# Side-chain swaps in a nanobody designed against TsaE

The target was the tRNA threonylcarbamoyladenosine biosynthesis protein TsaE from Caldicellulosiruptor.

Target sequence: MKDLISYSYDETLSIGYKIGKNLFKGAIVTLHGDLGSGKTALARGIAKAFSIDDISSPTFTIFHIYDGKLPVYHFDIYRIEEDDLEDIGYEEYFYNDGVTLIEWADKLKRLYPKECLRIVIEKLDSNVRKIILEGIGDKYKRIEDVVEKDEDFGD

Starting nanobody, numbered sequentially along the chain: QLQLVESGGGLVQPGGSLRLSCEASGSIDGILMMAWYRQAPGKQRELVAWILNNGIIKYADSVKGRFTISRDNAKNTVYLQMNSLRPEDTAIYYCAARRLTDDGSEKHWGKGTPVTVSS

In silico complex, binder last:
């Protein structure tokens, strides 16, 4: 588990970019936090690592597919149930040829990924965020170490 | 309140075609997804196809290449074009929609339209 502090929107994007550069085919990222915490900003940063210039909040849809160096599957499951995710055929997207970003992943119980990068983002102030990284599984734990080293860089 | 009315079901010979329609009326703002399900006698209701409000479409493996889902936004109507029909496609076909609420969403169902594929 690794704690980071972001002092601006651009820094949140930069942290997302660093995370994205270390993701891999089939990776799952779960994004946790209240409305306005910066989950979509972090997701936008991750997507930039795959040459996706911008993403939309999936507020009015279940998920978006973005074409990049790898496909990015961006889910917001706030408004649906696990049975809907099974009907959608989530296996075609999770664990497959791209990277999956899941907002509101706390709603998942039996479908919660056994291995993933779990990210909690907390608003501390108008521009300040606490970002908590937890790698669940060996490949994801390496991401904690790389982002930590990058955070120490630039002294 | 959102209402869904299916039409176009009936009796058809194997190899034939039918086009199902589902017209949405009432509280039609905020529909995230519209879908076709079917339930054969003695079986569980199963997904046939869905279409999201952003245009993404999925089909059940059993109907891929034979069925086509489409939407006419001007008429608030979703269609299921069913070609190369087989006896195992016999079922009651239900339209469903998932609509936004203040805190989440709710699923709405039509009454269903029967389809029989028989010689």
């Amino acid at each position: 588990m690794k704690d980071l502090i972001s002092y601006s929107y651009d820094e949140t994007l930069s942290i997302g970019y660093k995370i994205g550069k270390n993701l891999f085919k089939g990776a799952i990222v779960t994004l946790h936090g209240d409305l306005g915490s910066g989950k979509t900003a972090l997701a936008r940063g991750i997507a930039k690592a795959f040459s996706i210039d911008d993403i939309s909040s999936p507020t009015f849809t279940i998920f978006h597919i973005y074409d990049g160096k790898l496909p990015v599957y961006h889910f917001d499951i706030y408004r649906i149930e696990e049975d809907d995710l099974e009907d959608i055929g989530y296996e075609e997207y999770f664990y497959n040829d791209g990277v999956t970003l899941i907002e509101w992943a706390d709603k998942l119980k039996r479908l919660y990924p056994k291995e993933c990068l779990r990210i909690v983002i907390e608003k501390l102030d108008s521009n300040v965020r606490k970002i908590i990284l937890e790698g669940i599984g060996d490949k994801y734990k390496r991401i904690e170490d790389v982002v930590e080293k990058d955070e120490d860089f630039g002294d | 309140q959102l209402q869904l009315v299916e039409s176009g079901g009936g009796l058809v010979q194997p190899g034939g075609s039918l086009r199902l329609s589902c017209e949405a009326s009432g509280s039609i703002d905020g529909i995230l997804m519209m879908a076709w399900y079917r339930q054969a006698p003695g079986k569980q209701r199963e997904l046939v196809a869905w279409i999201l409000n952003n245009g993404i479409i999925k089909y059940a493996d059993s109907v891929k290449g034979r069925f086509t889902i489409s939407r006419d936004n001007a008429k608030n109507t979703v269609y299921l074009q069913m070609n190369s029909l087989r006896p195992e496609d016999t079922a009651i076909y239900y339209c469903a929609a998932r609509r936004l609420t203040d805190d989440g969403s709710e699923k709405h169902w039509g009454k269903g339209t029967p389809v029989t594929v028989s010689s």

All structures and binding effects described here were computed rather than measured, and should be read as predictions.

## The CDR2 hydrophobic contact and the CDR3 backbone

I56→T was assessed in CDR2 of the starting nanobody, which served as the template, and the verdict was a predicted loss. Binder I56 had rested against target F63 and I65, two hydrophobic strand residues. With threonine, no reliable bound arrangement emerged. The smaller, more polar side chain probably covered this patch poorly.

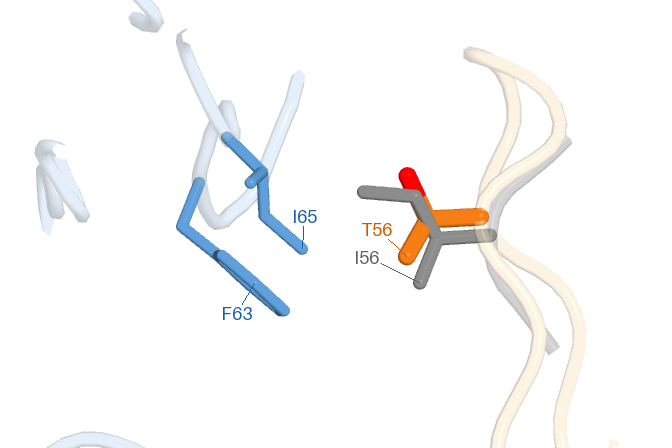
Binder I56→T beside target F63 and I65, with the old side chain in gray, the new one in orange and target residues in blue. Dashes in these pictures mark polar contacts in a single prediction; the description keeps to bonds found in a majority of the models.

The binder with G104→Y in CDR3 was a far weaker predicted hit than the template. The glycine backbone had formed a hydrogen bond with target R79, and the variant could not be placed with confidence. Glycine permits close approaches and unusual backbone angles, either of which tyrosine may have prevented.

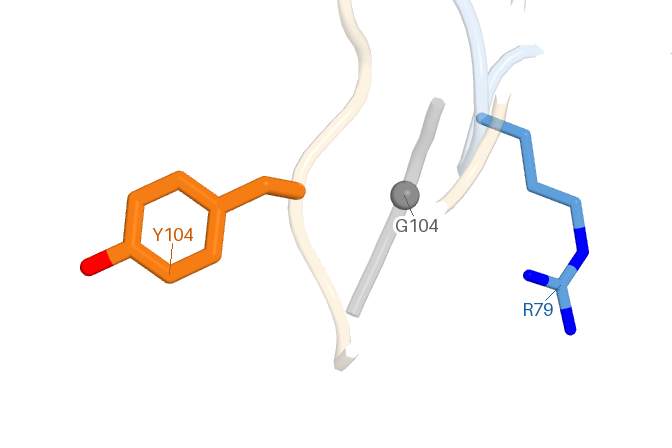
Binder G104→Y beside target R79.

Carrying D103→F in CDR3, the binder was expected to attach about as firmly as the template, which was retained. The backbone of binder D103 had hydrogen-bonded to target Y78, whereas phenylalanine found no lasting partner. Neither that bond nor the negative charge appeared essential.

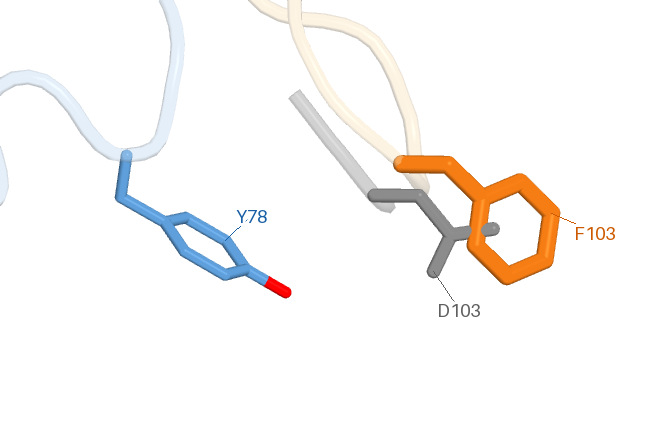
Binder D103→F beside target Y78.

For G104→D in CDR3, the computed verdict was a loss. In place of the backbone bond to target R79, the variant offered only an uncertain binding mode. Aspartate cost less than tyrosine had, but setbacks with two such different residues suggested that the loop depended on glycine's small size or flexibility.

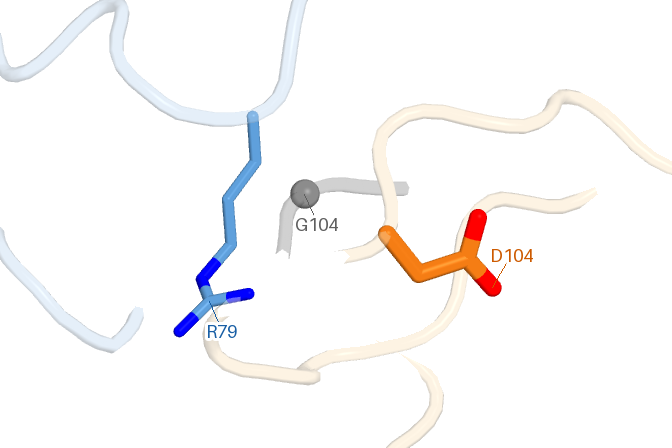
Binder G104→D beside target R79.

## Polar contacts of CDR2 and the neighboring CDR1

The binder with K58→N in CDR2 was a stronger predicted hit and became the template. Lysine had lain against target I88, hydrogen-bonded to its backbone and formed a salt bridge with target E92. Asparagine instead made hydrogen bonds to target E92 and Y93. A short amide may have suited this site because it gives up less freedom on binding than a long, flexible lysine.

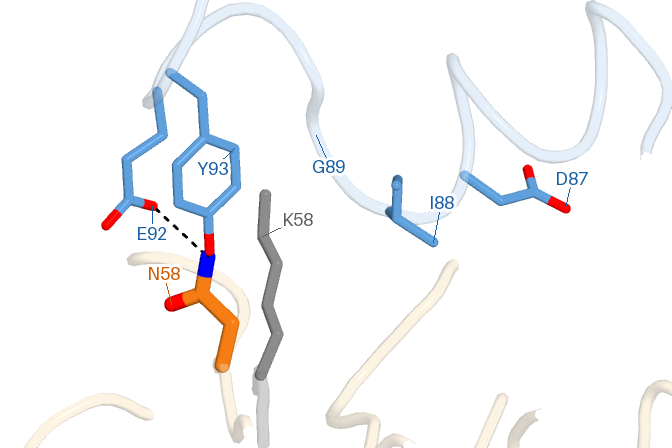
Binder K58→N with target I88, E92 and Y93.

With M33→F in CDR1, the binder was modelled as attaching with much the same firmness, and the swap was not kept. Methionine had touched target I62. Phenylalanine preserved that contact and also reached target D84, while binder N58 gained a hydrogen bond to the backbone of target I88. The added contacts brought no evident advantage.

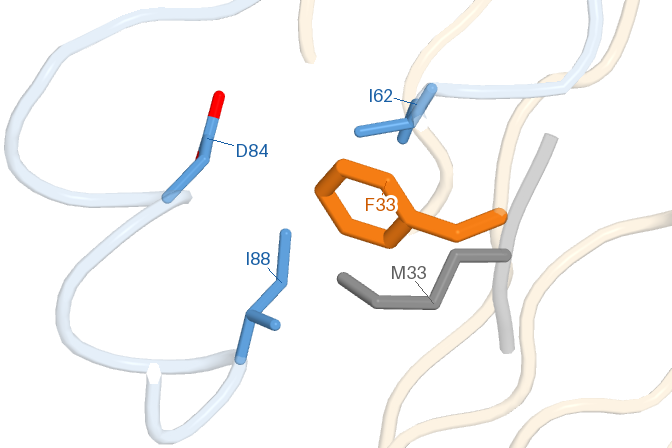
Binder M33→F with target I62, D84 and I88.

N54→L in CDR2 was evaluated next and gave a large predicted loss. Asparagine had sat against target T61 and hydrogen-bonded both to it and to the backbone of target F63. The leucine variant had no dependable placement on the target. Leucine is similar in size, but its side chain cannot form hydrogen bonds, which pointed to the amide as the important feature.

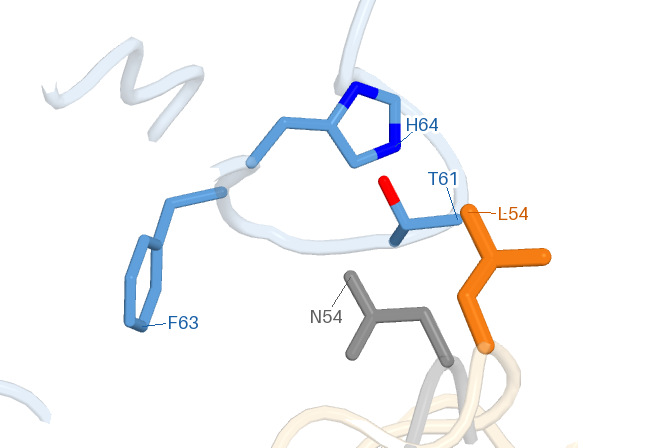
Binder N54→L with target T61, F63 and H64.

The binder with N58→Y in CDR2 was computed to be a much weaker hit than the template. Asparagine had bonded to target E92 and Y93, whereas tyrosine left the complex poorly defined. Since the position had accommodated both asparagine and flexible lysine, the rigid ring was plausibly too bulky.

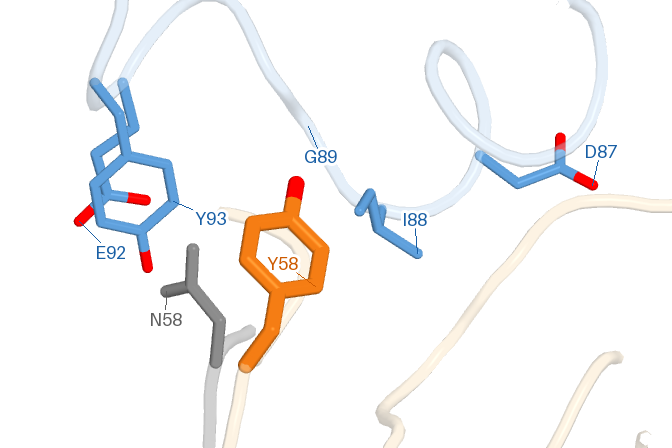
Binder N58→Y with target I88, E92 and Y93.

## CDR3 and CDR1 against the target loops

Carrying S105→Y in CDR3, the binder was predicted to attach far less firmly than the template. Serine had hydrogen-bonded to the backbone of target R79, and no convincing complex was obtained after the swap. Tyrosine also bears a hydroxyl, but holds it much farther out, on a ring that probably could not fit so near the target's main chain.

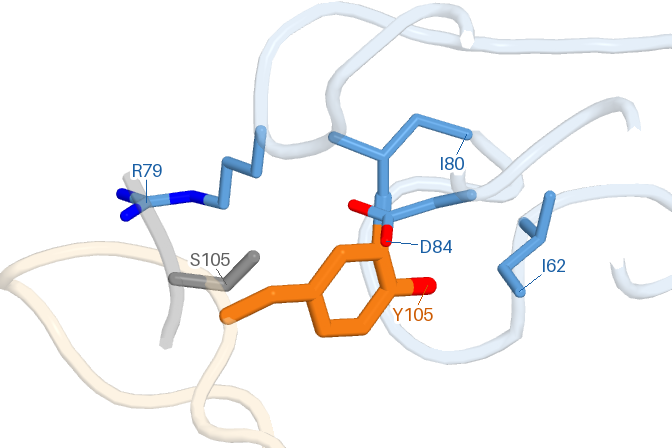
Binder S105→Y with target I62, R79, I80 and D84.

The predicted verdict on L100→N in CDR3 was neutral, so the template stood. Leucine had lain across target F60 and R79, while asparagine kept only the R79 contact. Binder L32 and S105 also came to rest against that arginine, perhaps offsetting the lost hydrophobic contact.

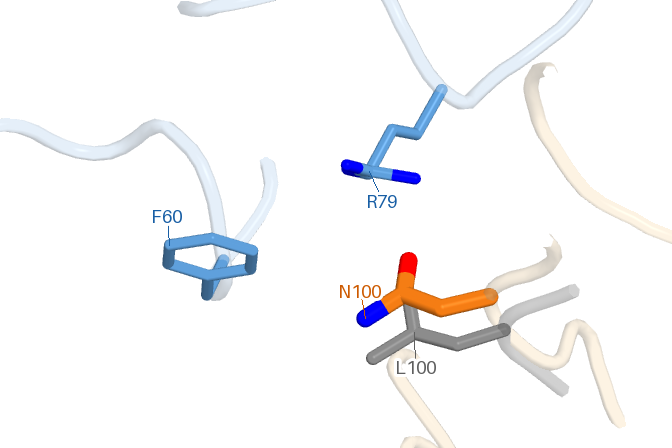
Binder L100→N with target F60 and R79.

The binder with M33→V in CDR1 was a far weaker modelled hit than the template. Methionine had reached target I62, but the valine variant could not be positioned reliably. Given that phenylalanine had been tolerated, valine may have been too short, or its branching near the backbone may have disturbed the local structure.

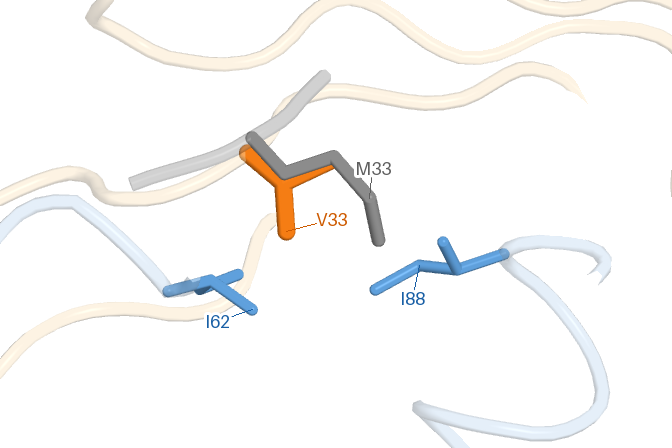
Binder M33→V with target I62 and I88.

## The CDR2 face and the surroundings of target F60

Carrying I56→L in CDR2, the binder was expected to attach more firmly, and this variant, which retained N58, became the template. Both isomers contacted target F63 and I65, so the contacts alone did not explain the gain. Leucine's different branching may have fitted the patch better while preserving the hydrophobic bulk that threonine lacked.

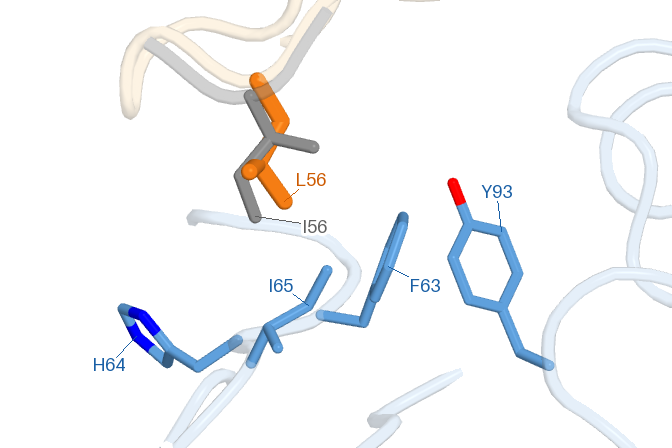
Binder I56→L with target F63, H64, I65 and Y93.

The reversion N58→K in CDR2 was assessed on this template and returned a predicted loss. Asparagine had been hydrogen-bonded to target E92. Lysine formed a salt bridge with that residue, leaned on target I88 and bonded to the backbones of target I88 and G89, while binder L32 lost contact with target F60. As in the earlier comparison, lysine's richer local contacts did not yield a better design.

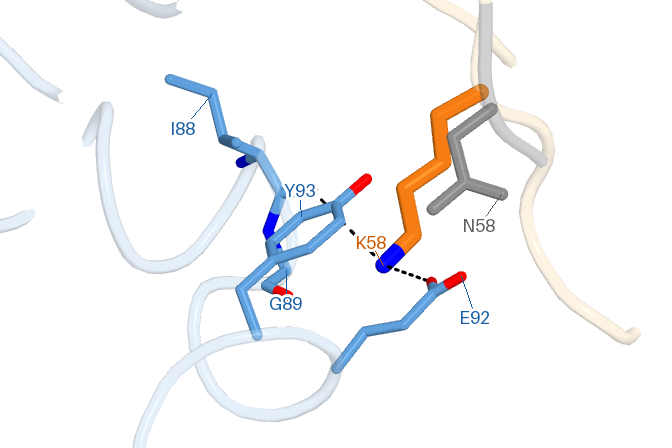
Binder N58→K with target I88, G89, E92 and Y93.

The binder with N53→T in CDR2 was a weaker predicted hit than the template. Asparagine had hydrogen-bonded to the backbone of target F60 and rested on target T61, whereas threonine only grazed the two. Its shorter side chain probably could not carry a polar group far enough to reach the loop.

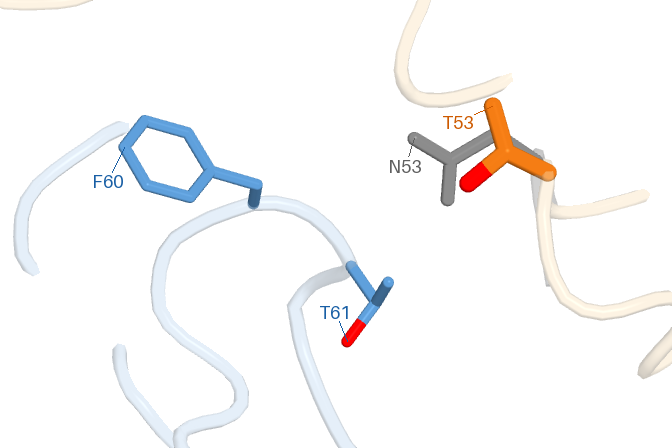
Binder N53→T with target F60 and T61.

With L100→D in CDR3, the binder was computed to attach less firmly than the template. Leucine had contacted target F60 and R79. Aspartate gave up F60 but stayed against R79 and formed a salt bridge with it, and binder L32 also met that arginine. However, the backbones of binder T101 and G104 lost their hydrogen bonds to target R79. Because asparagine had shed the F60 contact without penalty, these missing bonds, or the cost of partly burying a charge, were likelier causes.

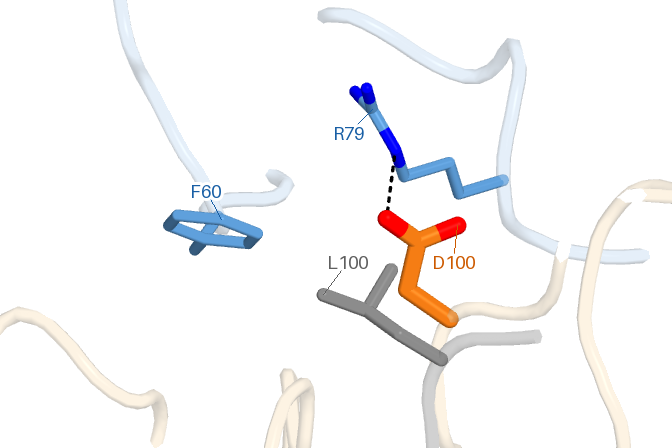
Binder L100→D with target F60 and R79.

For W50→I in CDR2, the verdict was a predicted gain, and the swap entered the template. Tryptophan had contacted target F63 and I88 and hydrogen-bonded to the latter's backbone. Isoleucine sat against target D87 and I88, both in a helix. Elsewhere, binder M33 reached target D84, binder L52 met target I88, and binder N58 exchanged its bond to target E92 for one to the backbone of target D87. Packing was lost between binder L32 and target F60, and between binder N53 and target T61. The smaller side chain may have let the nanobody settle closer to the helix.

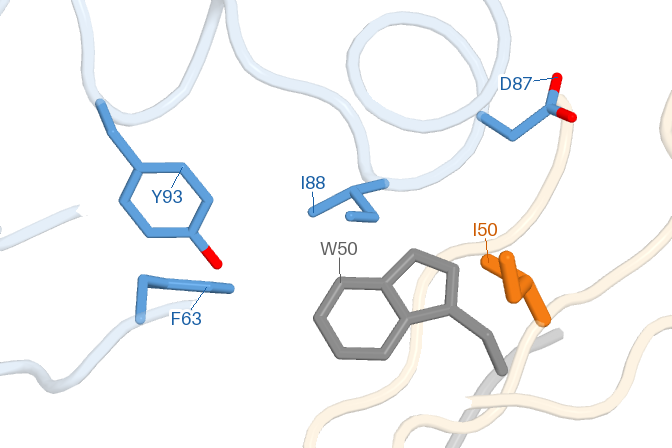
Binder W50→I with target F63, D87, I88 and Y93.

## The interface as a whole

The best design combined W50→I, I56→L and K58→N, all in CDR2. It was predicted to bind far better than the starting nanobody, although confidence in its modelled interface was moderate.

Final sequence: QLQLVESGGGLVQPGGSLRLSCEASGSIDGILMMAWYRQAPGKQRELVAIILNNGLINYADSVKGRFTISRDNAKNTVYLQMNSLRPEDTAIYYCAARRLTDDGSEKHWGKGTPVTVSS

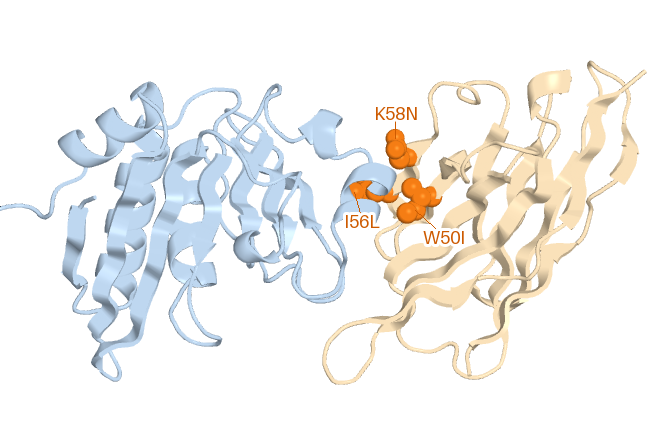
The final complex, with the target in pale blue, the binder in pale orange and side chains that differ from the start as orange spheres.

The predictions favored medium-sized aliphatic side chains at binder I50, L52 and L56, which together covered target I62, F63, I65 and I88. Around them, they favored asparagines at binder positions 53, 54 and 58, bonded to the backbones of target F60, F63 and D87, respectively. Binder position 33 suited a hydrophobic residue with reach, either methionine or phenylalanine.

In CDR3, the predictions favored small residues at G104 and S105, which joined binder T101 in hydrogen-bonding to target R79. Binder position 100 accepted leucine or asparagine, and position 103 aspartate or phenylalanine. Binder R98 and K107 formed salt bridges with target D84, and framework Y37 bonded to target D87, although these positions were never varied.

The predictions disfavored tyrosine at binder positions 58, 104 and 105, valine at 33 and leucine at 54 most strongly. They also weighed against threonine at 53 or 56, aspartate at 100 or 104, and lysine at 58, even where the swap added a salt bridge.